# A minibinder against a Verrucomicrobiales exonuclease domain protein

Our starting design was an 89-residue minibinder that rested its third and fourth helices against the target, an exonuclease domain-containing protein from Verrucomicrobiales. However plausible they seem, the structures and binding effects here were all computed, not measured.

The target sequence: MTIAETTFAALDFEAAGAVPDKPDVPIQIGIATGRLGEQPVLYDSFLAIDRPVTRGAQRVHGITDAQLAGAPTLLQLYPTLKQHLGNCPLVAHAHGTEKRFLASLPGHPFGPWLDTLKLARKVYPQAESHRLGGLCDALGLTPRLRELVPGRDWHDALFDAAASLILLFHIVEELDLAEHPLGTLRL

The starting binder: NDIDDERMEVFKRAVRALARIDRDGDSEAADALLKSIVDSINRINSKRLLLRMLAYAERREKDVGSPAVRKVIRALQKAYLFFDDDSDN

Structure prediction before any mutation:
Amino acid sequence: MTIAETTFAALDFEAAGAVPDKPDVPIQIGIATGRLGEQPVLYDSFLAIDRPVTRGAQRVHGITDAQLAGAPTLLQLYPTLKQHLGNCPLVAHAHGTEKRFLASLPGHPFGPWLDTLKLARKVYPQAESHRLGGLCDALGLTPRLRELVPGRDWHDALFDAAASLILLFHIVEELDLAEHPLGTLRL
Amino acid sequence: NDIDDERMEVFKRAVRALARIDRDGDSEAADALLKSIVDSINRINSKRLLLRMLAYAERREKDVGSPAVRKVIRALQKAYLFFDDDSDN
């Protein structure tokens, strides 16, 4: 299976913020799913949690406790997540957090994972920053991203997920990798 | 090492010549030299040498804005990406 034939599901989570003695928890998931050269399918949801969003986290992503009112839990979204992520290679920029949050779901093997941070470090070793926003700005991708996900910005889970997908496809196009095996992207 | 330094000097001369030929609009000469450079890149077995070449080519492209030199950069990026890495085996 070539990269051109593959549907990728990029995802990102925003989180409530670390508190002492409790693991961080997700409060928004964003998903951008598509093939090279096609308009991606976009999905996002807030996620219910049992504690307040920290002020530090809120300063980063702007998500408030009021916005989480009535939101589903991650587990309640599981059928929807299987629909969007099932049978797709998953894309994330520094995917450790995303993998950890998905691991809380029972029994379903999500993956394989493609990490755009690892990929970008190999393709752009001289870049001043490998942060997603910095790379997208340096590569001129941010205007396309704002058109794709209007009304959103960095630190919104859907915006950041879409950015990972666009970054992946930009690299594939620049290096003419479309007809290469999917394994070319796993680092 | 002395071999890598010699290969680097040959590469630098080739990239400078490519940029000049491209600017002069001699597309046949530019294509021929570009092919020779890309073929040489694809035979390199040293990550360190690929990175040195990439740093040089990126600086040169920033200075001169050559489409042909951008193709050299893409060939280097691709060669480095395909270079075998312990993390995926």

On binder helix 3, Leu51 and Leu54 lay against target Pro125, and Glu58 against its loop neighbour Gln126. On helix 4, Arg74 formed a salt bridge with target Glu174. Binder Gln77 hydrogen-bonded to the target backbone at Val123, and Lys78 did so at Leu175 and Asp176. Further along the binder, Phe82 met target Leu177, His180 and Thr184, while Tyr80 leaned on target Lys122 and Asp85 paired with that lysine's charge.

## Helix 4 and the loop beyond it

We begin with D85E, which was predicted to be neutral for binding. The longer acid in this binder loop gave up the salt bridge to target Lys122 and only grazed Arg186, which suggests that the bridge was worth little. The starting design remained our reference, the best design so far.

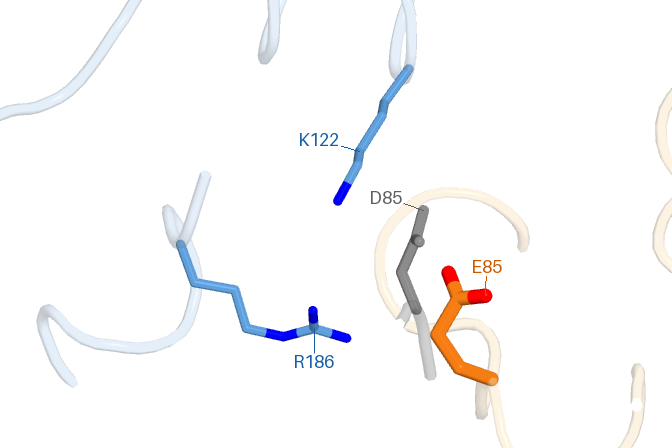
D85E beside target Lys122 and Arg186, with the old side chain in gray, the new one in orange and target residues in blue. Here and below, any dashes link polar atoms that lie close in one sampled model; the text goes by what most predictions agree on, which may be fewer bonds.

With F82L, the predicted affinity exceeded that of the reference. Of the phenylalanine's target partners, Leu177, His180 and Thr184, leucine kept only His180, but nearby on helix 4, Lys78 gained packing against target Leu175. Perhaps the smaller side chain let the helix settle more comfortably. This variant became the reference.

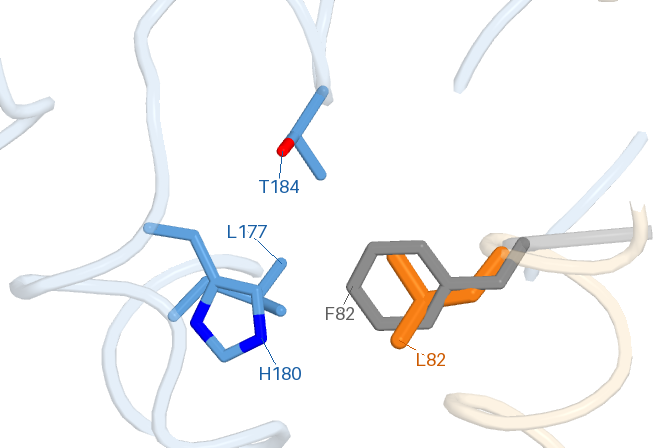
F82L with target Leu177, His180 and Thr184.

R74K, by prediction, left the binder holding on about as tightly as before. Lysine preserved the salt bridge from helix 4 to target Glu174 without arginine's packing against it, so that packing apparently added little. The change was not kept.

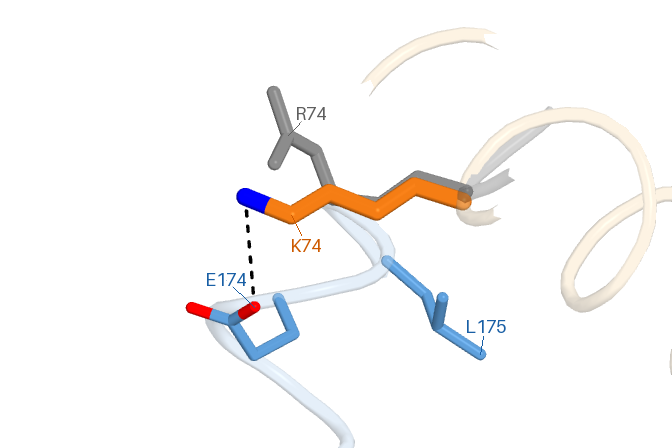
R74K near target Glu174 and Leu175.

Variant K78E showed a large loss in computed affinity. The binder's lysine had donated hydrogen bonds to the backbone of target Leu175 and Asp176 while lying against Leu175 and Leu177. With glutamate, the binder could not be placed reliably. Why might that be? Glutamate cannot donate those bonds, and its negative charge would suit backbone carbonyl oxygens poorly. Lys78 stayed.

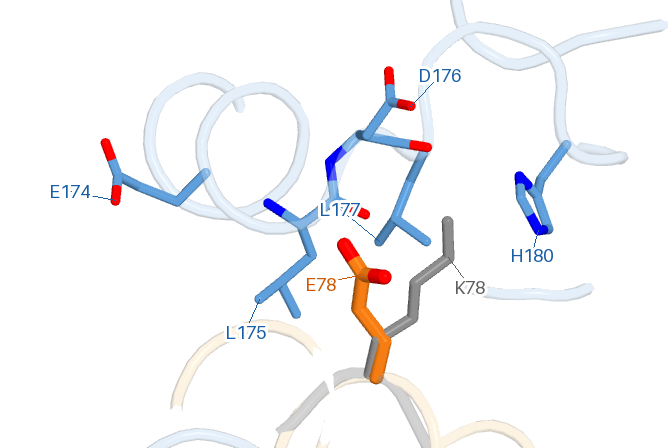
K78E overlaid on the earlier design's pose, near target Leu175, Asp176 and Leu177.

When K78E+L81D was introduced, binding was again expected to weaken sharply, and no trustworthy arrangement emerged. Besides removing the lysine, this variant put a charge where binder Leu81 had nestled against target Leu119, Lys122 and Val123. Burying an acid is usually costly, but K78E was so damaging alone that we cannot tell what L81D added. Both were dropped.

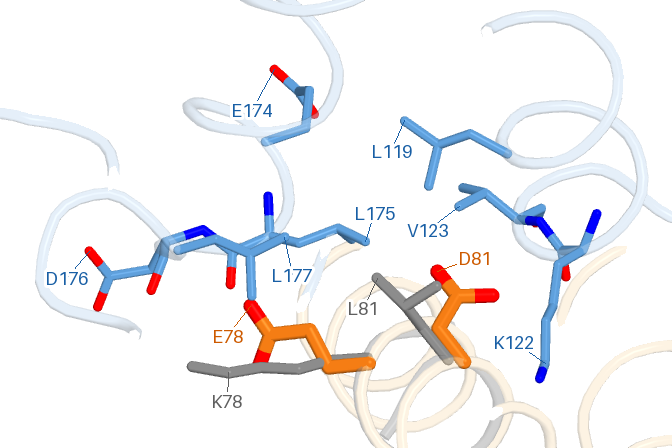
K78E+L81D on the earlier design's pose, with target residues including Leu119, Val123, Leu175 and Asp176.

## Contacts across both helices

For predicted binding, E58L+Q77R+K78A was strongly detrimental. In the reference, binder Glu58 only brushed target Gln126, Gln77 sat against target Val123 and Leu175, and Lys78 made its backbone hydrogen bonds. The variant's placement was too uncertain to read new contacts from. Alanine cannot make the lysine's bonds, which offers one explanation, though a bulky arginine at 77 could also have interfered. None was retained.

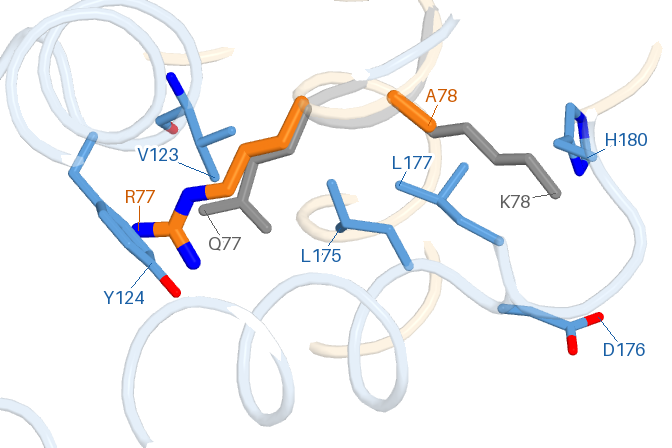
Q77R+K78A superimposed on the earlier design's pose, near target Val123, Tyr124, Leu175 and Asp176.

The modelled affinity of R74N+L81Y trailed that of the reference. Binder Asn74 lost the salt bridge to target Glu174. Tyr81 kept the leucine's partners and added hydrogen bonds to the target backbone at Thr184 and Leu185, plus one from its own backbone to Arg186. But the binder shifted: Lys78 lost its bond to target Asp176, and Leu82 left target His180. The new bonds seemingly did not repay those losses, even with binder Lys47 no longer near the like charge of target Lys122. The reference stood.

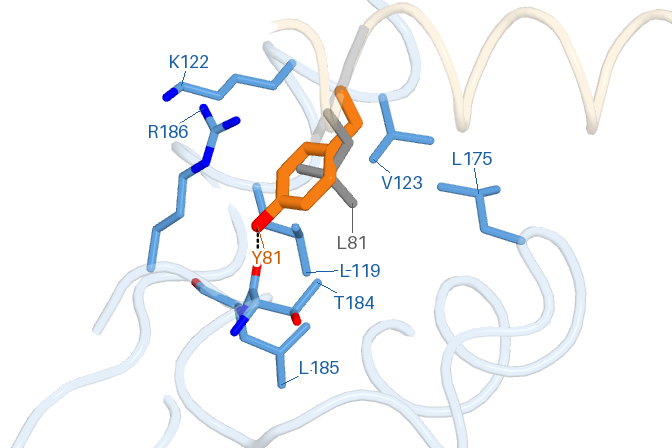
L81Y among target Leu119, Lys122, Val123, Thr184, Leu185 and Arg186.

E58D+Y80H was predicted to leave the binder gripping more tightly. On helix 4, histidine kept the tyrosine's packing against target Lys122 and added a hydrogen bond to its backbone. On helix 3, the shorter Asp58 lost a faint contact with target Gln126. The new bond is the more obvious explanation, although neither change was tried alone. Both entered the reference.

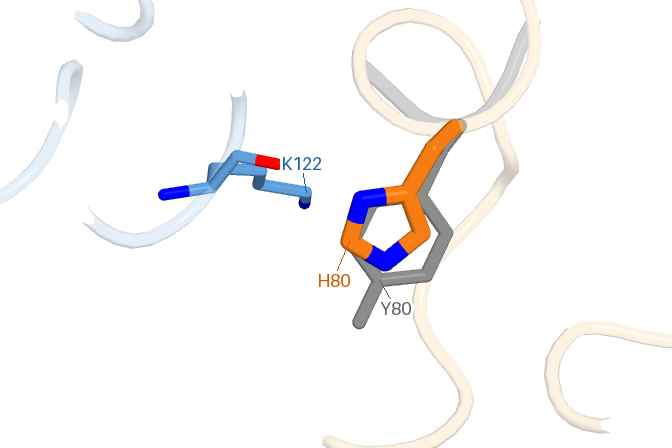
Y80H next to target Lys122.

## Outlying positions and the target's Pro125 loop

Variant D2A gave essentially no change in computed affinity. Neither side chain at this helix 1 position made lasting contact with the target, and the change was left behind.

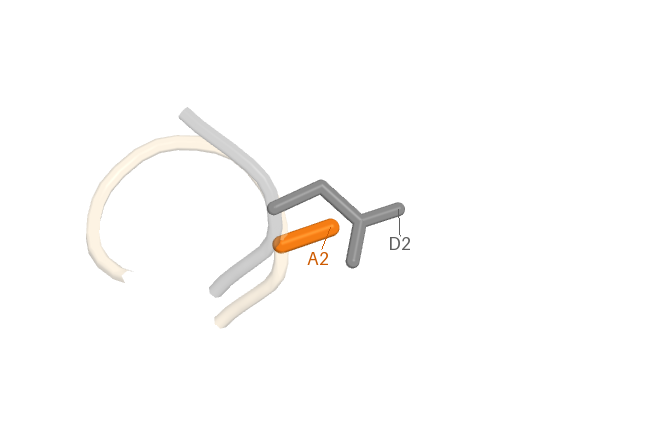
D2A, with no target residue near enough to be drawn.

With L54I+A55F+F83L in the binder, binding was expected to improve. On helix 3, Ile54 reached target Gln126 as well as Pro125, and Phe55 covered both where alanine had scarcely met Gln126. Binder Asp58 also came to rest against that glutamine. On helix 4, position 83 lost its backbone hydrogen bond to target Arg186. Fuller packing around the target loop plausibly outweighed that loss, though we cannot credit any single change. All three were carried forward.

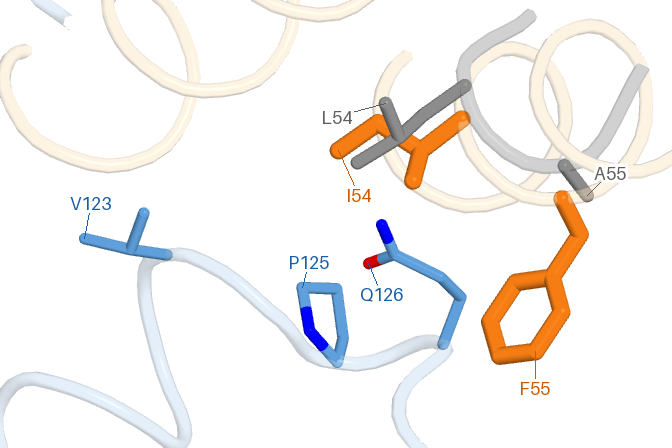
L54I+A55F with target Val123, Pro125 and Gln126.

R13A+I73V was computed to be neutral for binding. Binder position 13, on helix 1, had no stable target contact either way, and Val73 on helix 4 lost only a glancing touch on target Gln126. Binder Asp58 gained a hydrogen bond to that glutamine, and Arg74 regained a salt bridge to target Glu174, without evident benefit. The reference was unchanged.

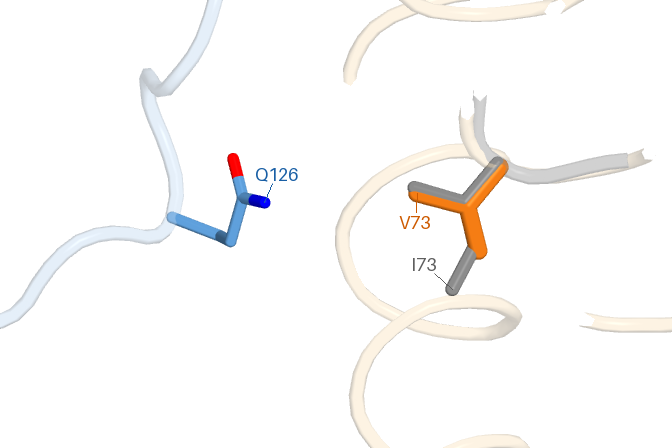
I73V near target Gln126.

The predicted affinity of D58V+D85P fell below that of the reference. Binder Val58 still lay against target Gln126, and Pro85 made fuller contact with target Arg186, but binder Ile54 lost its hold on Gln126. Valine may have suited that polar neighbour less well, or proline may have constrained the binder's loop. Neither was adopted.

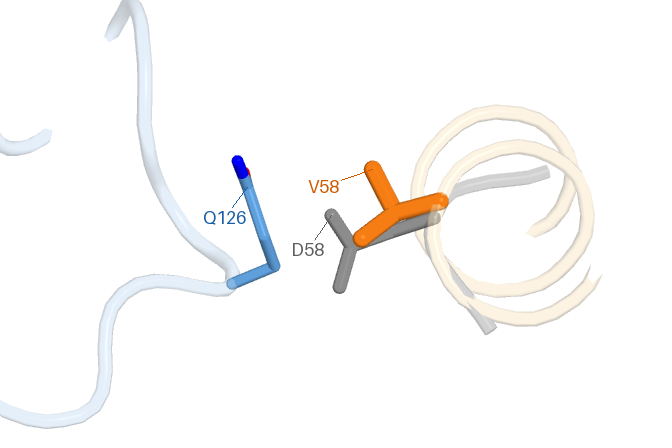
D58V beside target Gln126.

## The face meeting target Val123 and Glu174

I73L+Q77T+N89D left the binder, as modelled, holding far less tightly. Binder Leu73 still only skimmed target Gln126, and terminal residue 89 stayed out of steady contact. Thr77 touched target Val123 and Leu175, but lacked glutamine's hydrogen bond to the Val123 backbone and its packing against Tyr124. Binder Ile54 also lost target Gln126, and Leu81 lost target Leu119, although the Arg74 salt bridge returned. Threonine may have been too short to make the backbone bond, but its effect was not isolated. The variant was set aside.

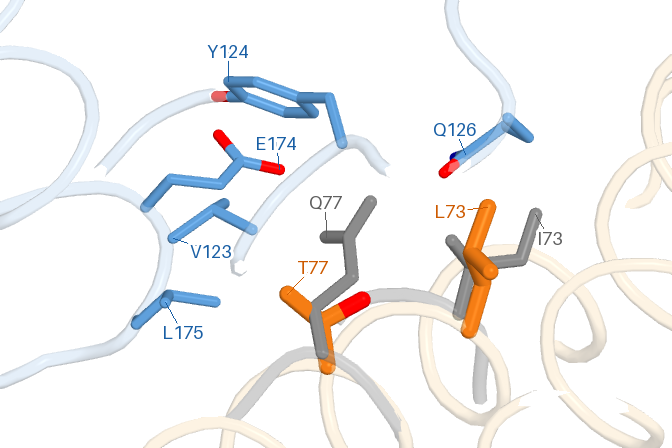
I73L+Q77T with target Val123, Tyr124, Gln126 and Leu175.

Variant L51V+R74I brought a gain in predicted affinity. Binder Val51 still rested on target Pro125, and Ile74 on target Glu174, so the contacts do not explain the gain. We can infer that position 74 did not need a positive charge. This variant became the reference.

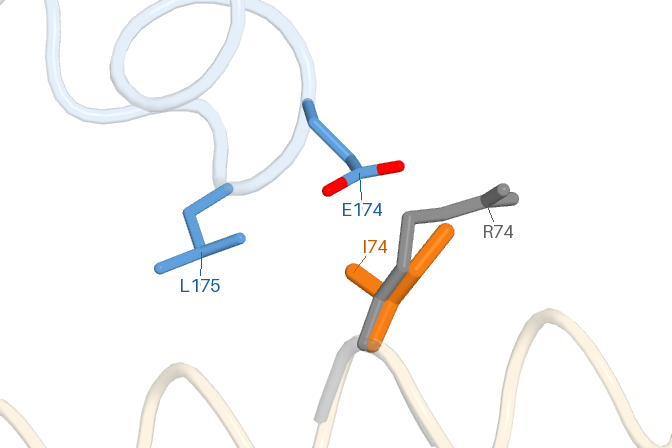
R74I alongside target Glu174 and Leu175.

When Q77V+L81F was introduced, binding was predicted to weaken greatly. Binder Val77 could not hydrogen-bond to the backbone of target Val123, while Phe81 left Val123 and reached target Leu177, Thr184 and Leu185. Binder Val51 and Ile54 lost target Pro125 and Gln126 respectively, and Lys78 lost its bond to target Asp176. The missing glutamine, the larger ring or both may have unsettled the two helices. Neither change was kept.

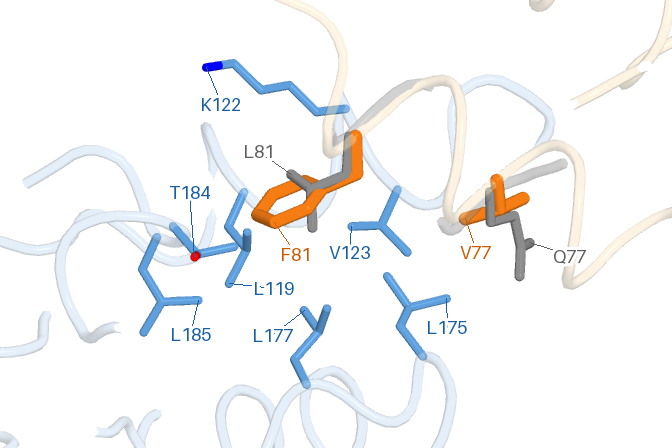
Q77V+L81F among target Leu119, Lys122, Val123, Leu175, Leu177 and Thr184.

## The interface as a whole

The best design was therefore the one reached with L51V+R74I. Altogether it carried L51V+L54I+A55F+E58D+R74I+Y80H+F82L+F83L, and it was predicted to bind far better than the start, with a confidently modelled interface.

Its sequence: NDIDDERMEVFKRAVRALARIDRDGDSEAADALLKSIVDSINRINSKRLLVRMIFYADRREKDVGSPAVRKVIIALQKAHLLLDDDSDN

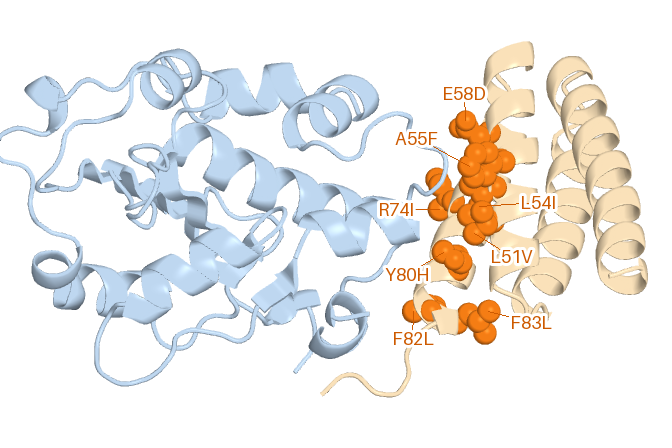
The final complex, with the target in pale blue, the binder in pale orange and side chains that differ from the start as orange spheres.

So what did this target want? The predictions favored long hydrogen-bond donors on helix 4 that reached its backbone: Gln77 to target Val123, and Lys78 to target Leu175 and Asp176. The case for Lys78 was the most direct, since Gln77 was only ever changed in company. His80, which arrived together with Asp58, added a similar bond to target Lys122.

Around those bonds, the predictions favored moderately sized hydrophobic side chains, with leucine at binder positions 81 and 82 and isoleucine acceptable at 74. On helix 3, they favored hydrophobic Val51, Ile54 and Phe55 over the target's Pro125 and Gln126 loop, with polar Asp58 alongside.

They argued against an acid at binder position 78 and, from combined changes only, against replacing Gln77, putting an aromatic ring at 81, or pairing Val58 with Pro85. Salt bridges to target Lys122 and Glu174 appeared dispensable, and extra contacts did not help predicted binding when the backbone bonds of Gln77 or Lys78 were lost.